Student: The target is bacterial nitrogen regulatory protein P-II: MKLIIFVTEDAHADAGVDALVAAGFRVTRLATTGGFLRRGNTTLLVGVEDNQVDRAHEIIQRAAPGTLAITMDLERYERL
The starting antibody Fv is: VH: EVTLKESGPALVKPTQTLTLTCTFSGFSLDTFLIAVGWIRQPPGKALEWLANIYLRDTKLYNPSLKNRLTISKDTSKNQVVLTMTNMDPVDTATYYCARVLTQNLDVWGQGTMVTVSS VL: DIQMTQSPSSLSASVGDRVTITCLASEDVLGLLAWYQQKPGKAPKLLIYAASSLQSGVPSRFSGSGSGTDYTLTISSLQPEDFATYYCQQLLVIPRTFGGGTKVEIK

A model of the two together, with the target as the first chain:
């Protein structure tokens, strides 16, 4: 299982979230401050099965162009 | 049960500004997965998406109409307002508001017919 | 903009017929496609979302399929209440474009 961190411009964030959720992904949205010259970014956290990573990337590339993506392995995913 | 209802003038003259109100019940714009959208349909023609508005006051507009559209909300009254400037006879259509749930227009209002003529 | 081309624009069919409607996108829409039914003087009703998922309360004779640019709505056995106009909509990019519609009429 992977965690994808998408960092997208605020202007594209709702379109990106809507596309990912419509495709069946669970998305957690965080506001991100900082970045170059105070422009606003939104951080999206998406837990995905390994075989869905490429699909999630392609959706964001189309729905929210210019988004940075960081993909990480998840060792543990638990509800406590 | 979720319902939406459009209200506004049935007749508008060319160049005037149209203001439509969507009053909804059975849900609130208090979760991030929900929006209210506006769609229009000219008589006998296809549907055209106009705009969405979300809890965070994020607004998505159809780019072809962006300079003419303004969408706003009053979440305490469960209302969304669409304003469209410089109306033209080609803007004659039925205007619908709908609930957007995960992008899908899953519940629609009955629509309100707006005629633009002299 | 992604253009959505529906075919046919109209068709005539009898009760009990299998009806197939197609929607062609100008670009891959990654399965983010909905189907709506609209009867004269009424608002559209969502039938299918995410290309193939049936909306709650929609009869199982409706089904959606396809991927990439090519999508199909199928009515397995047409009923009297199914005579309507059907629209597809892509939901990947803005604007959220609709197809031109397919009118299903009594033969």
């Amino acid at each position: 299982m992977k965690l994808i961190i998408f960092v997208t411009e605020d202007a594209h964030a709702d379109a990106g979230v809507d596309a990912l959720v419509a495709a069946g992904f669970r998305v957690t949205r965080l506001a991100t401050t900082g970045g170059f010259l105070r422009r606003g970014n939104t951080t999206l956290l998406v837990g995905v099965e390994d075989n869905q990573v490429d699909r999630a990337h392609e959706i964001i590339q189309r729905a929210a162009p210019g988004t940075l993506a960081i993909t990480m392995d998840l060792e543990r995913y638990e509800r406590l | 049960e979720v319902t939406l209802k459009e209200s506004g003038p049935a007749l508008v003259k060319p160049t005037q500004t149209l203001t439509l109100t969507c009053t909804f019940s059975g849900f609130s714009l208090d979760t991030f997965l929900i929006a209210v959208g506006w769609i229009r349909q000219p008589p006998g023609k296809a549907l055209e998406w106009l705009a969405n508005i979300y809890l965070r006051d994020t607004k998505l507009y159809n780019p072809s109409l962006k300079n003419r559209l303004t969408i706003s909300k009053d979440t305490s009254k469960n209302q969304v307002v669409l304003t469209m400037t410089n109306m033209d006879p080609v803007d004659t259509a039925t205007y619908y508001c709908a609930r957007v749930l995960t992008q899908n227009l899953d519940v629609w209002g009955q629509g309100t017919m707006v005629t633009v003529s002299s | 903009d992604i253009q959505m081309t529906q075919s046919p624009s109209s068709l005539s069919a009898s009760v009990g017929d299998r009806v197939t409607i197609t929607c062609l996108a100008s670009e891959d829409v990654l399965g983010l496609l909905a189907w709506y039914q609209q009867k004269p003087g009424k608002a559209p009703k969502l039938l299918i979302y995410a290309a193939s998922s049936l909306q709650s309360g929609v009869p199982s004779r409706f089904s959606g399929s396809g991927s990439g640019t090519d999508y199909t709505l199928t009515i397995s056995s047409l009923q009297p209440e199914d005579f309507a106009t059907y629209y597809c909509q892509q939901l990947l990019v803005i604007p959220r474009t609709f197809g031109g519609g397919t009118k299903v009429e009594i033969k």

Tutor: Every structure and binding outcome here is computed, not measured.

Student: The first design has heavy-chain (HC) Gln103Trp and light-chain (LC) Leu30Gln, numbering each chain sequentially and leaving target residues unprefixed. HC Gln103 packs against Asp18 and Ala22, and LC Leu30 against Glu58 and Ile59. Would these changes make a poorer binder?

Tutor: Yes, a poorer one is predicted. No reliable pose emerges, so contacts cannot explain why, and the start remains the working design.

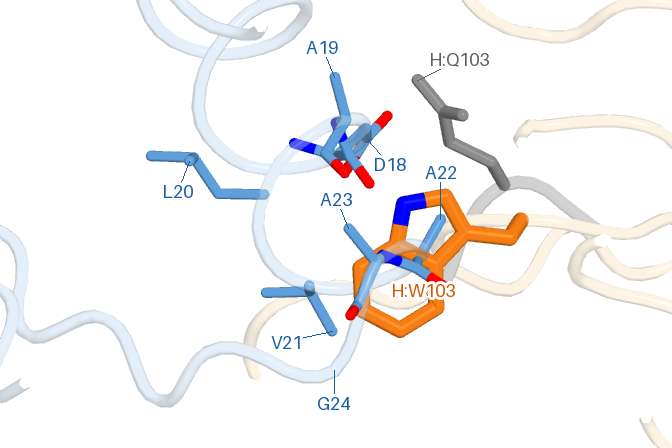
HC Gln103Trp is overlaid on the earlier pose near Asp18 and Ala22, with the old side chain gray, the new one orange and target residues blue. In every panel, a dashed line is a polar contact in that particular model; only those that persist from model to model count as bonds in the text.

Student: What is expected from HC Gln103Arg, at that same position, with LC Ile94Tyr, where the isoleucine has no steady target contact?

Tutor: Probably diminished binding. Arginine might seem a good partner for Asp18, but the pose is too uncertain to support that pairing.

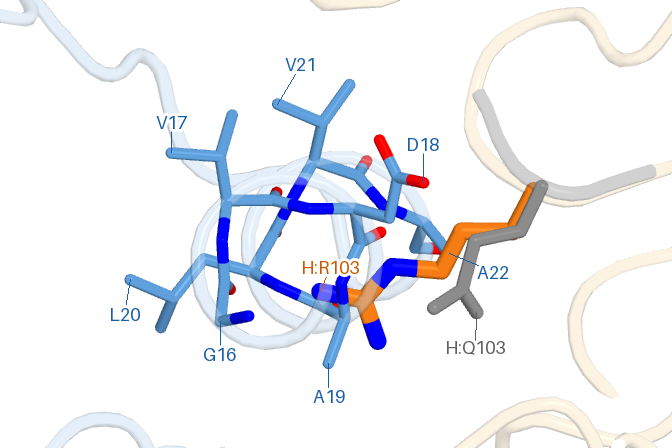
HC Gln103Arg is overlaid on the earlier pose near Asp18 and Ala22.

Student: HC Tyr54 lies against Asp14 and Asp18, hydrogen bonding to the latter, while LC Leu32 covers Ala19, Ala22 and Ala23. Is binding stronger or weaker with HC Tyr54Asp and LC Leu32Phe?

Tutor: Weaker, by prediction, with no dependable pose. The new aspartate may repel the target's acids, or phenylalanine may crowd the alanines.

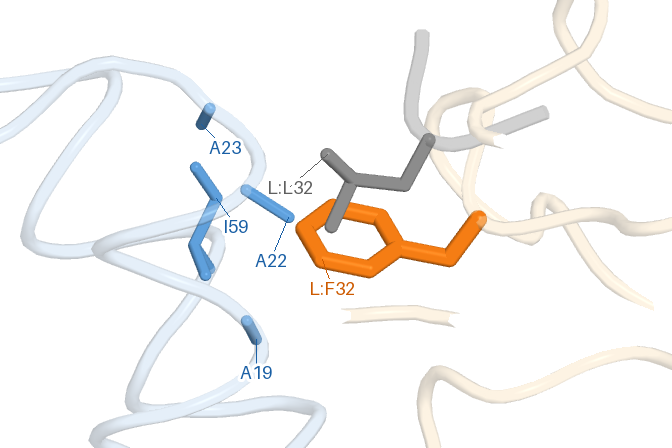
LC Leu32Phe is shown with Ala19, Ala22 and Ala23.

Student: HC Phe32 touches Val17, and LC Leu92 touches Ile59 and Arg62. Does a design with HC Phe32Met and LC Leu92Phe bind less well than the working design?

Tutor: Yes, less well in the prediction. Both positions stay hydrophobic, so shape may matter, but the geometry is unresolved.

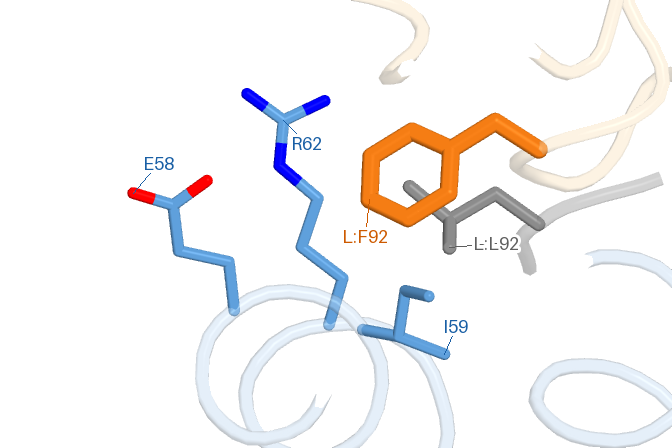
LC Leu92Phe is shown with Glu58, Ile59 and Arg62.

Student: HC Thr58 packs and hydrogen bonds with Asp14, and LC Glu27 forms a salt bridge with Arg62. Should HC Thr58Lys with LC Glu27Asp bind worse?

Tutor: Yes, it is expected to, and its placement is uncertain. The charges look suitable, but a longer lysine or shorter aspartate may have the wrong reach.

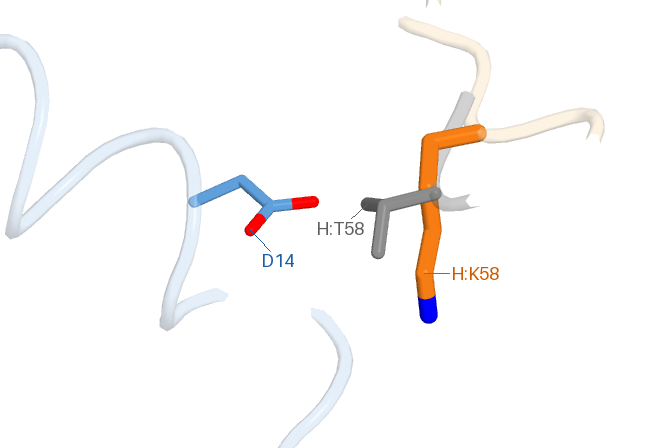
HC Thr58Lys appears beside Asp14.

Student: Suppose HC Thr102Leu and LC Leu30Asn are present, replacing a threonine on Val21 and the leucine on Glu58 and Ile59. Would the binder be poorer?

Tutor: Yes, poorer as modelled. Asparagine may cover Ile59 less well, but with paired changes and no trustworthy pose, neither can take the blame.

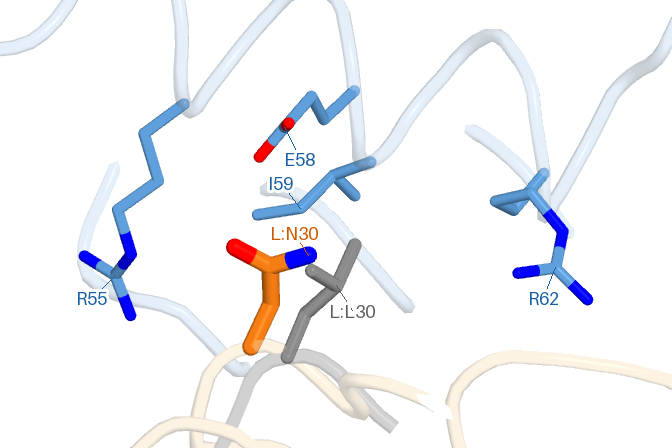
LC Leu30Asn appears with Glu58 and Ile59.

Student: What is the expected outcome of LC Leu30Tyr alone, replacing that same leucine?

Tutor: Probably improved binding, and this becomes the working design. Tyrosine keeps the packing on Glu58 and Ile59 and adds a backbone hydrogen bond with Arg55, suggesting that this helix suits a ring with a polar tip. Ala22 now meets HC Thr102 instead of HC Gln103. LC Asp28 loses a backbone hydrogen bond with Arg62 but escapes the like charge of Glu58.

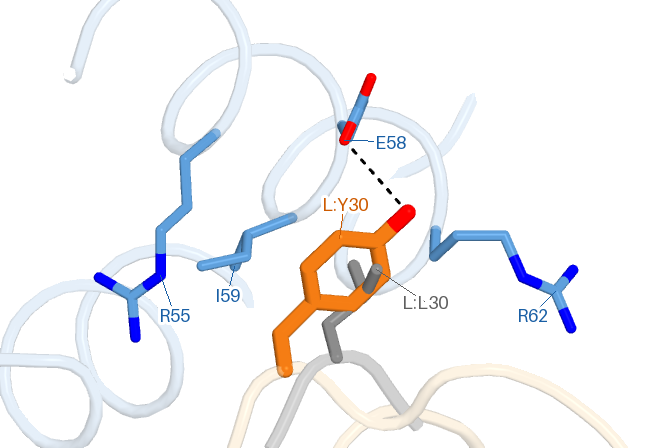
LC Leu30Tyr appears with Arg55, Glu58 and Ile59.

Student: HC Thr102 now rests on Val21 and Ala22. Is binding stronger or weaker with HC Thr102Gly?

Tutor: Much weaker, by prediction. Glycine only grazes Ala22, and HC Gln103 loses a contact with Ala19. With these neighbours, threonine seems to help seat the loop on the helix.

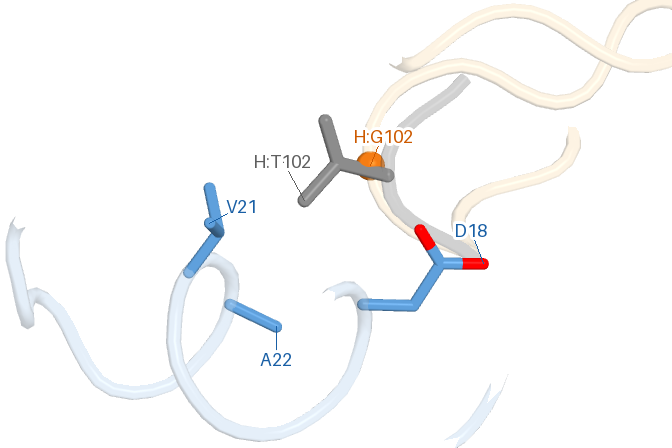
HC Thr102Gly is shown with Asp18, Val21 and Ala22.

Student: Does HC Thr58Val, replacing the threonine hydrogen bonded to Asp14, bind less well than the working design?

Tutor: Yes, far less well as computed, with no reliable pose. Valine is nearly the same shape but lacks the hydroxyl, which points to that hydrogen bond being important.

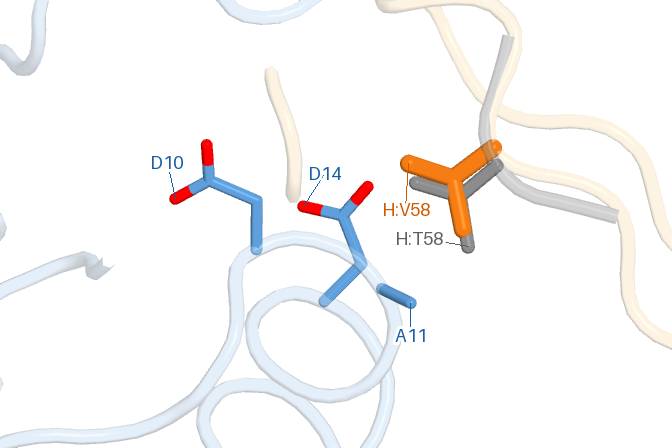
HC Thr58Val is shown with Asp10, Ala11 and Asp14.

Student: HC Leu33 touches Val21, and HC Arg56 lies against Arg29 despite their like charges. Should HC Leu33Pro with HC Arg56Pro bind worse?

Tutor: Yes, far worse binding is predicted. Proline restricts the backbone and could distort either loop, though no dependable pose is available to show it.

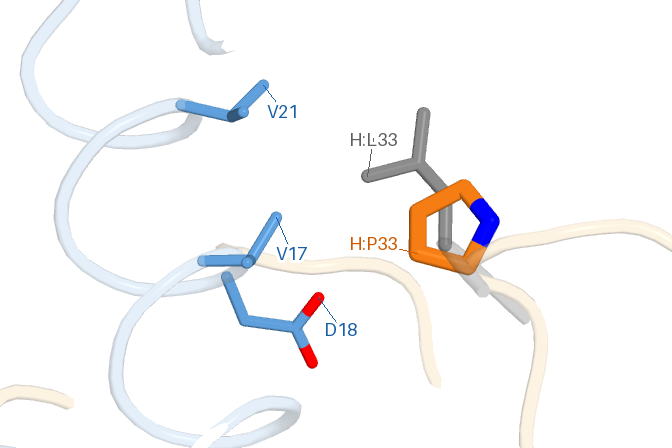
HC Leu33Pro is overlaid on the earlier pose near Val17, Asp18 and Val21.

Student: HC Gln103 now sits against Asp18 and Ala19, and LC Leu32 against Ala19, Ala22 and Ala23. With HC Gln103Gly and LC Leu32Ala, would the binder be poorer?

Tutor: No, a far better one is predicted, and both changes enter the working design. The glycine just brushes Asp18 and Val21, while the alanine still meets Ala22 and Ala23. HC Phe32 gains packing on Arg29, HC Leu60 on Ala15 and LC Tyr30 on Arg55, although HC Leu33 leaves Val21 and HC Thr102 leaves Ala22. Less bulk may let this alanine-rich helix settle between the chains, but neither change can be credited alone.

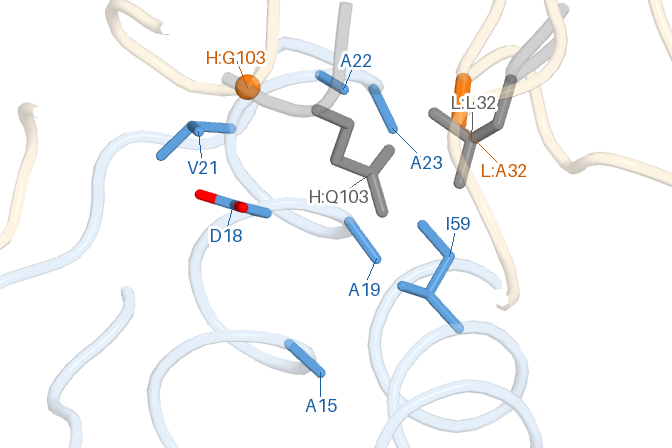
LC Leu32Ala and HC Gln103Gly appear with Asp18, Ala19, Val21, Ala22 and Ala23.

Student: LC Tyr30 packs along Arg55, Glu58 and Ile59, hydrogen bonding with the first two, and LC Arg96 forms a salt bridge with Asp18. What is expected from LC Tyr30His with LC Arg96Thr?

Tutor: Probably diminished binding. Histidine keeps tyrosine's contacts, but threonine makes no steady contact, and LC Asp28 again approaches Glu58. The lost salt bridge is a plausible cause, though it is not isolated.

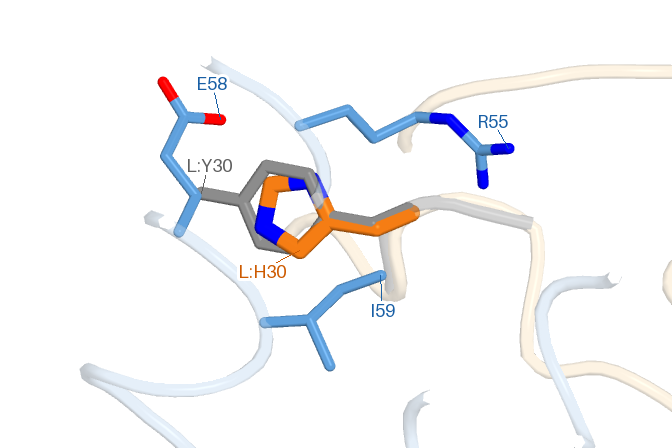
LC Tyr30His appears with Arg55, Glu58 and Ile59.

Student: LC Leu91 touches Ala22, and LC Leu92 touches Ile59 and Arg62. Is binding stronger or weaker with LC Leu91Val and LC Leu92Trp?

Tutor: Much weaker as modelled, and the pose is uncertain. Valine may fall short of Ala22, or tryptophan may be too bulky beside Ile59.

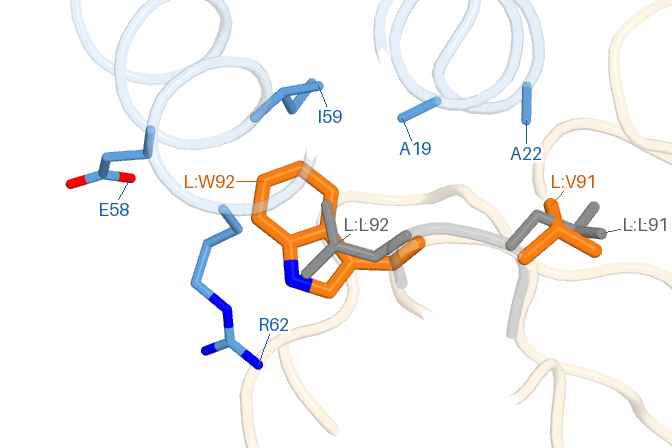
LC Leu92Trp and LC Leu91Val appear with Ala22, Ile59 and Arg62.

Student: HC Asn104 only skims Ala22, and LC Val93 leans on Arg62. Does HC Asn104Leu with LC Val93Trp bind less well?

Tutor: Yes, far less well in the prediction. Tryptophan still meets Arg62, but leucine finds no steady partner and LC Ala50 loses its packing on Ala23. These small differences do not explain so large a drop.

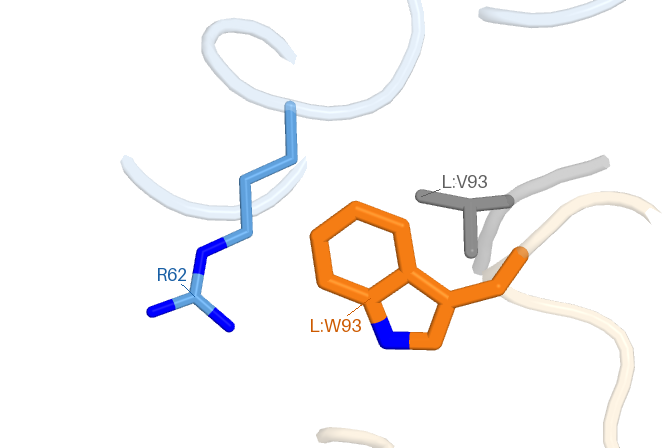
LC Val93Trp is shown beside Arg62.

Student: HC Phe32 covers Val17 and Arg29, and HC Tyr54 still engages Asp14 and Asp18. Should HC Phe32Asn with HC Tyr54Ile bind worse than the working design?

Tutor: Yes, worse binding is expected. Asparagine has no lasting contact, isoleucine touches only Asp14, and HC Leu60 leaves Ala15. Losing the rings' broad packing and the hydrogen bond to Asp18 is the likely cost.

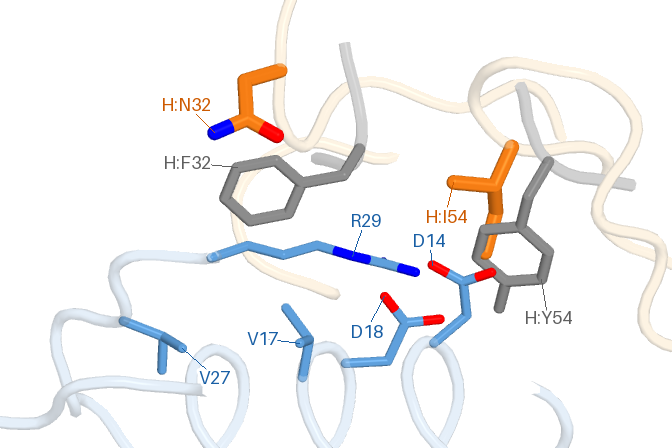
HC Tyr54Ile and HC Phe32Asn appear with Asp14, Val17, Asp18 and Arg29.

Student: HC Leu55 has no steady target contact, and HC Thr102 rests on Val21. Suppose HC Leu55Asp and HC Thr102Gly are present. Would the binder be poorer?

Tutor: No, it is predicted to be better, and both join the working design. The aspartate forms a salt bridge with Arg29, despite lying near Asp14, and the glycine lightly touches Asp18, Val21 and Ala22. HC Phe32 gains Val27, while HC Arg56 packs against Arg29 and hydrogen bonds to Thr42. HC Thr102Gly alone is strongly disfavored in the earlier setting, so the salt bridge may outweigh its cost, or the smaller neighbours may now make threonine dispensable.

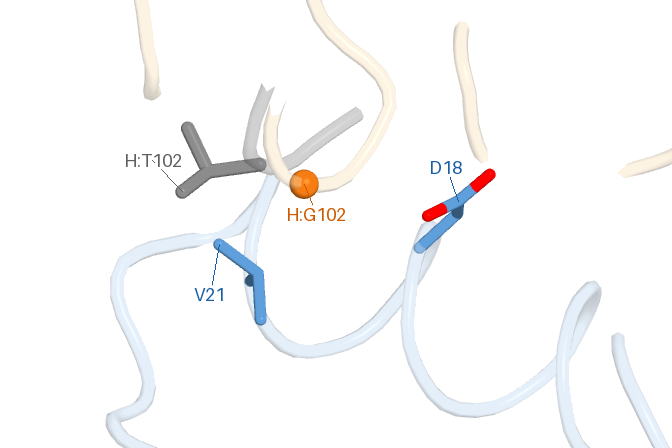
HC Thr102Gly is shown with Asp18 and Val21.

Student: Besides meeting Arg29 and Thr42, HC Arg56 forms a salt bridge with Asp10. What is expected from HC Arg56Gly?

Tutor: Probably unchanged binding, so the working design keeps arginine. Glycine makes no steady contact. Perhaps relief from repulsion by Arg29 offsets the lost bonds.

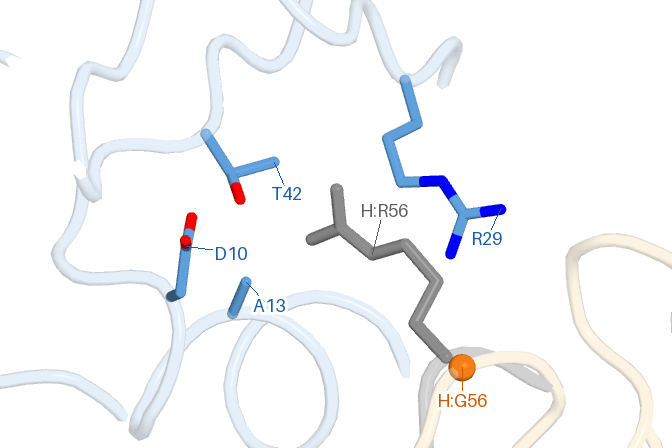
HC Arg56Gly is shown with Asp10, Arg29 and Thr42.

Student: Is binding stronger or weaker with LC Leu92Asp, replacing the leucine against Ile59 and Arg62?

Tutor: Weaker, by prediction. Aspartate gains a salt bridge with Arg62 but gives up the packing. LC Asp28 and LC Tyr30 also gain contacts with Arg62, while the tyrosine loses its hydrogen bond to Glu58. Nonpolar cover for Ile59 seems worth more than another charge pair.

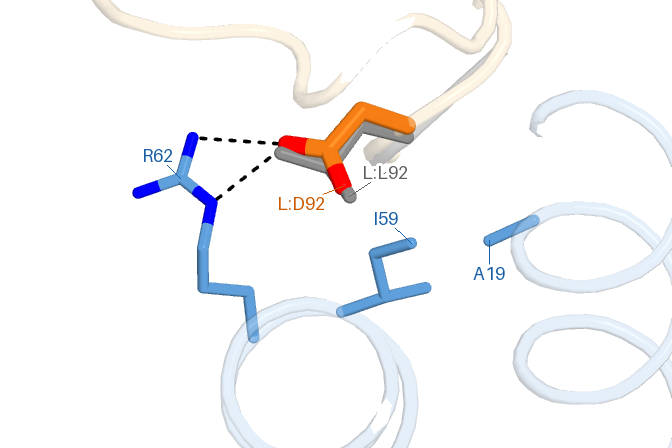
LC Leu92Asp is shown with Ala19, Ile59 and Arg62.

Student: Which design is best overall?

Tutor: The one carrying HC Leu55Asp, HC Thr102Gly, HC Gln103Gly, LC Leu30Tyr and LC Leu32Ala. It has a confidently modelled interface and is predicted to bind far better than the start: VH: EVTLKESGPALVKPTQTLTLTCTFSGFSLDTFLIAVGWIRQPPGKALEWLANIYDRDTKLYNPSLKNRLTISKDTSKNQVVLTMTNMDPVDTATYYCARVLGGNLDVWGQGTMVTVSS VL: DIQMTQSPSSLSASVGDRVTITCLASEDVYGALAWYQQKPGKAPKLLIYAASSLQSGVPSRFSGSGSGTDYTLTISSLQPEDFATYYCQQLLVIPRTFGGGTKVEIK

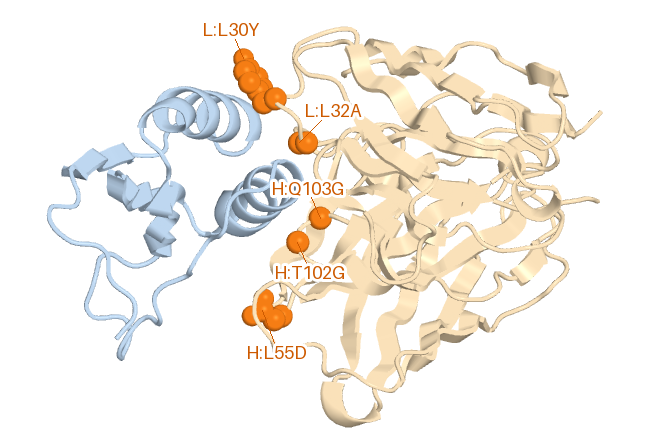
The final complex shows the target in pale blue and the binder in pale orange, with side chains that differ from the start as orange spheres.

Student: What does this target want from a binder?

Tutor: The predictions favor small residues at HC 103 and LC 32, taken together, against the alanine-rich helix. That helix's acids suit polar partners: HC Thr58 for Asp14, and HC Tyr54 and LC Arg96 for Asp18. Around Ile59, they favor the aromatic LC Tyr30 and aliphatic LC Leu92. Near Arg29, they favor the ring of HC Phe32 and an acid at HC 55, seen only alongside HC Gly102. HC Arg56 appears dispensable despite its contacts.

They argue against removing the hydroxyl at HC 58 or trading LC Leu92 for aspartate. Paired changes also caution against bulk at HC 103 or LC 32, aromatics at LC 92, and prolines at HC 33 and HC 56.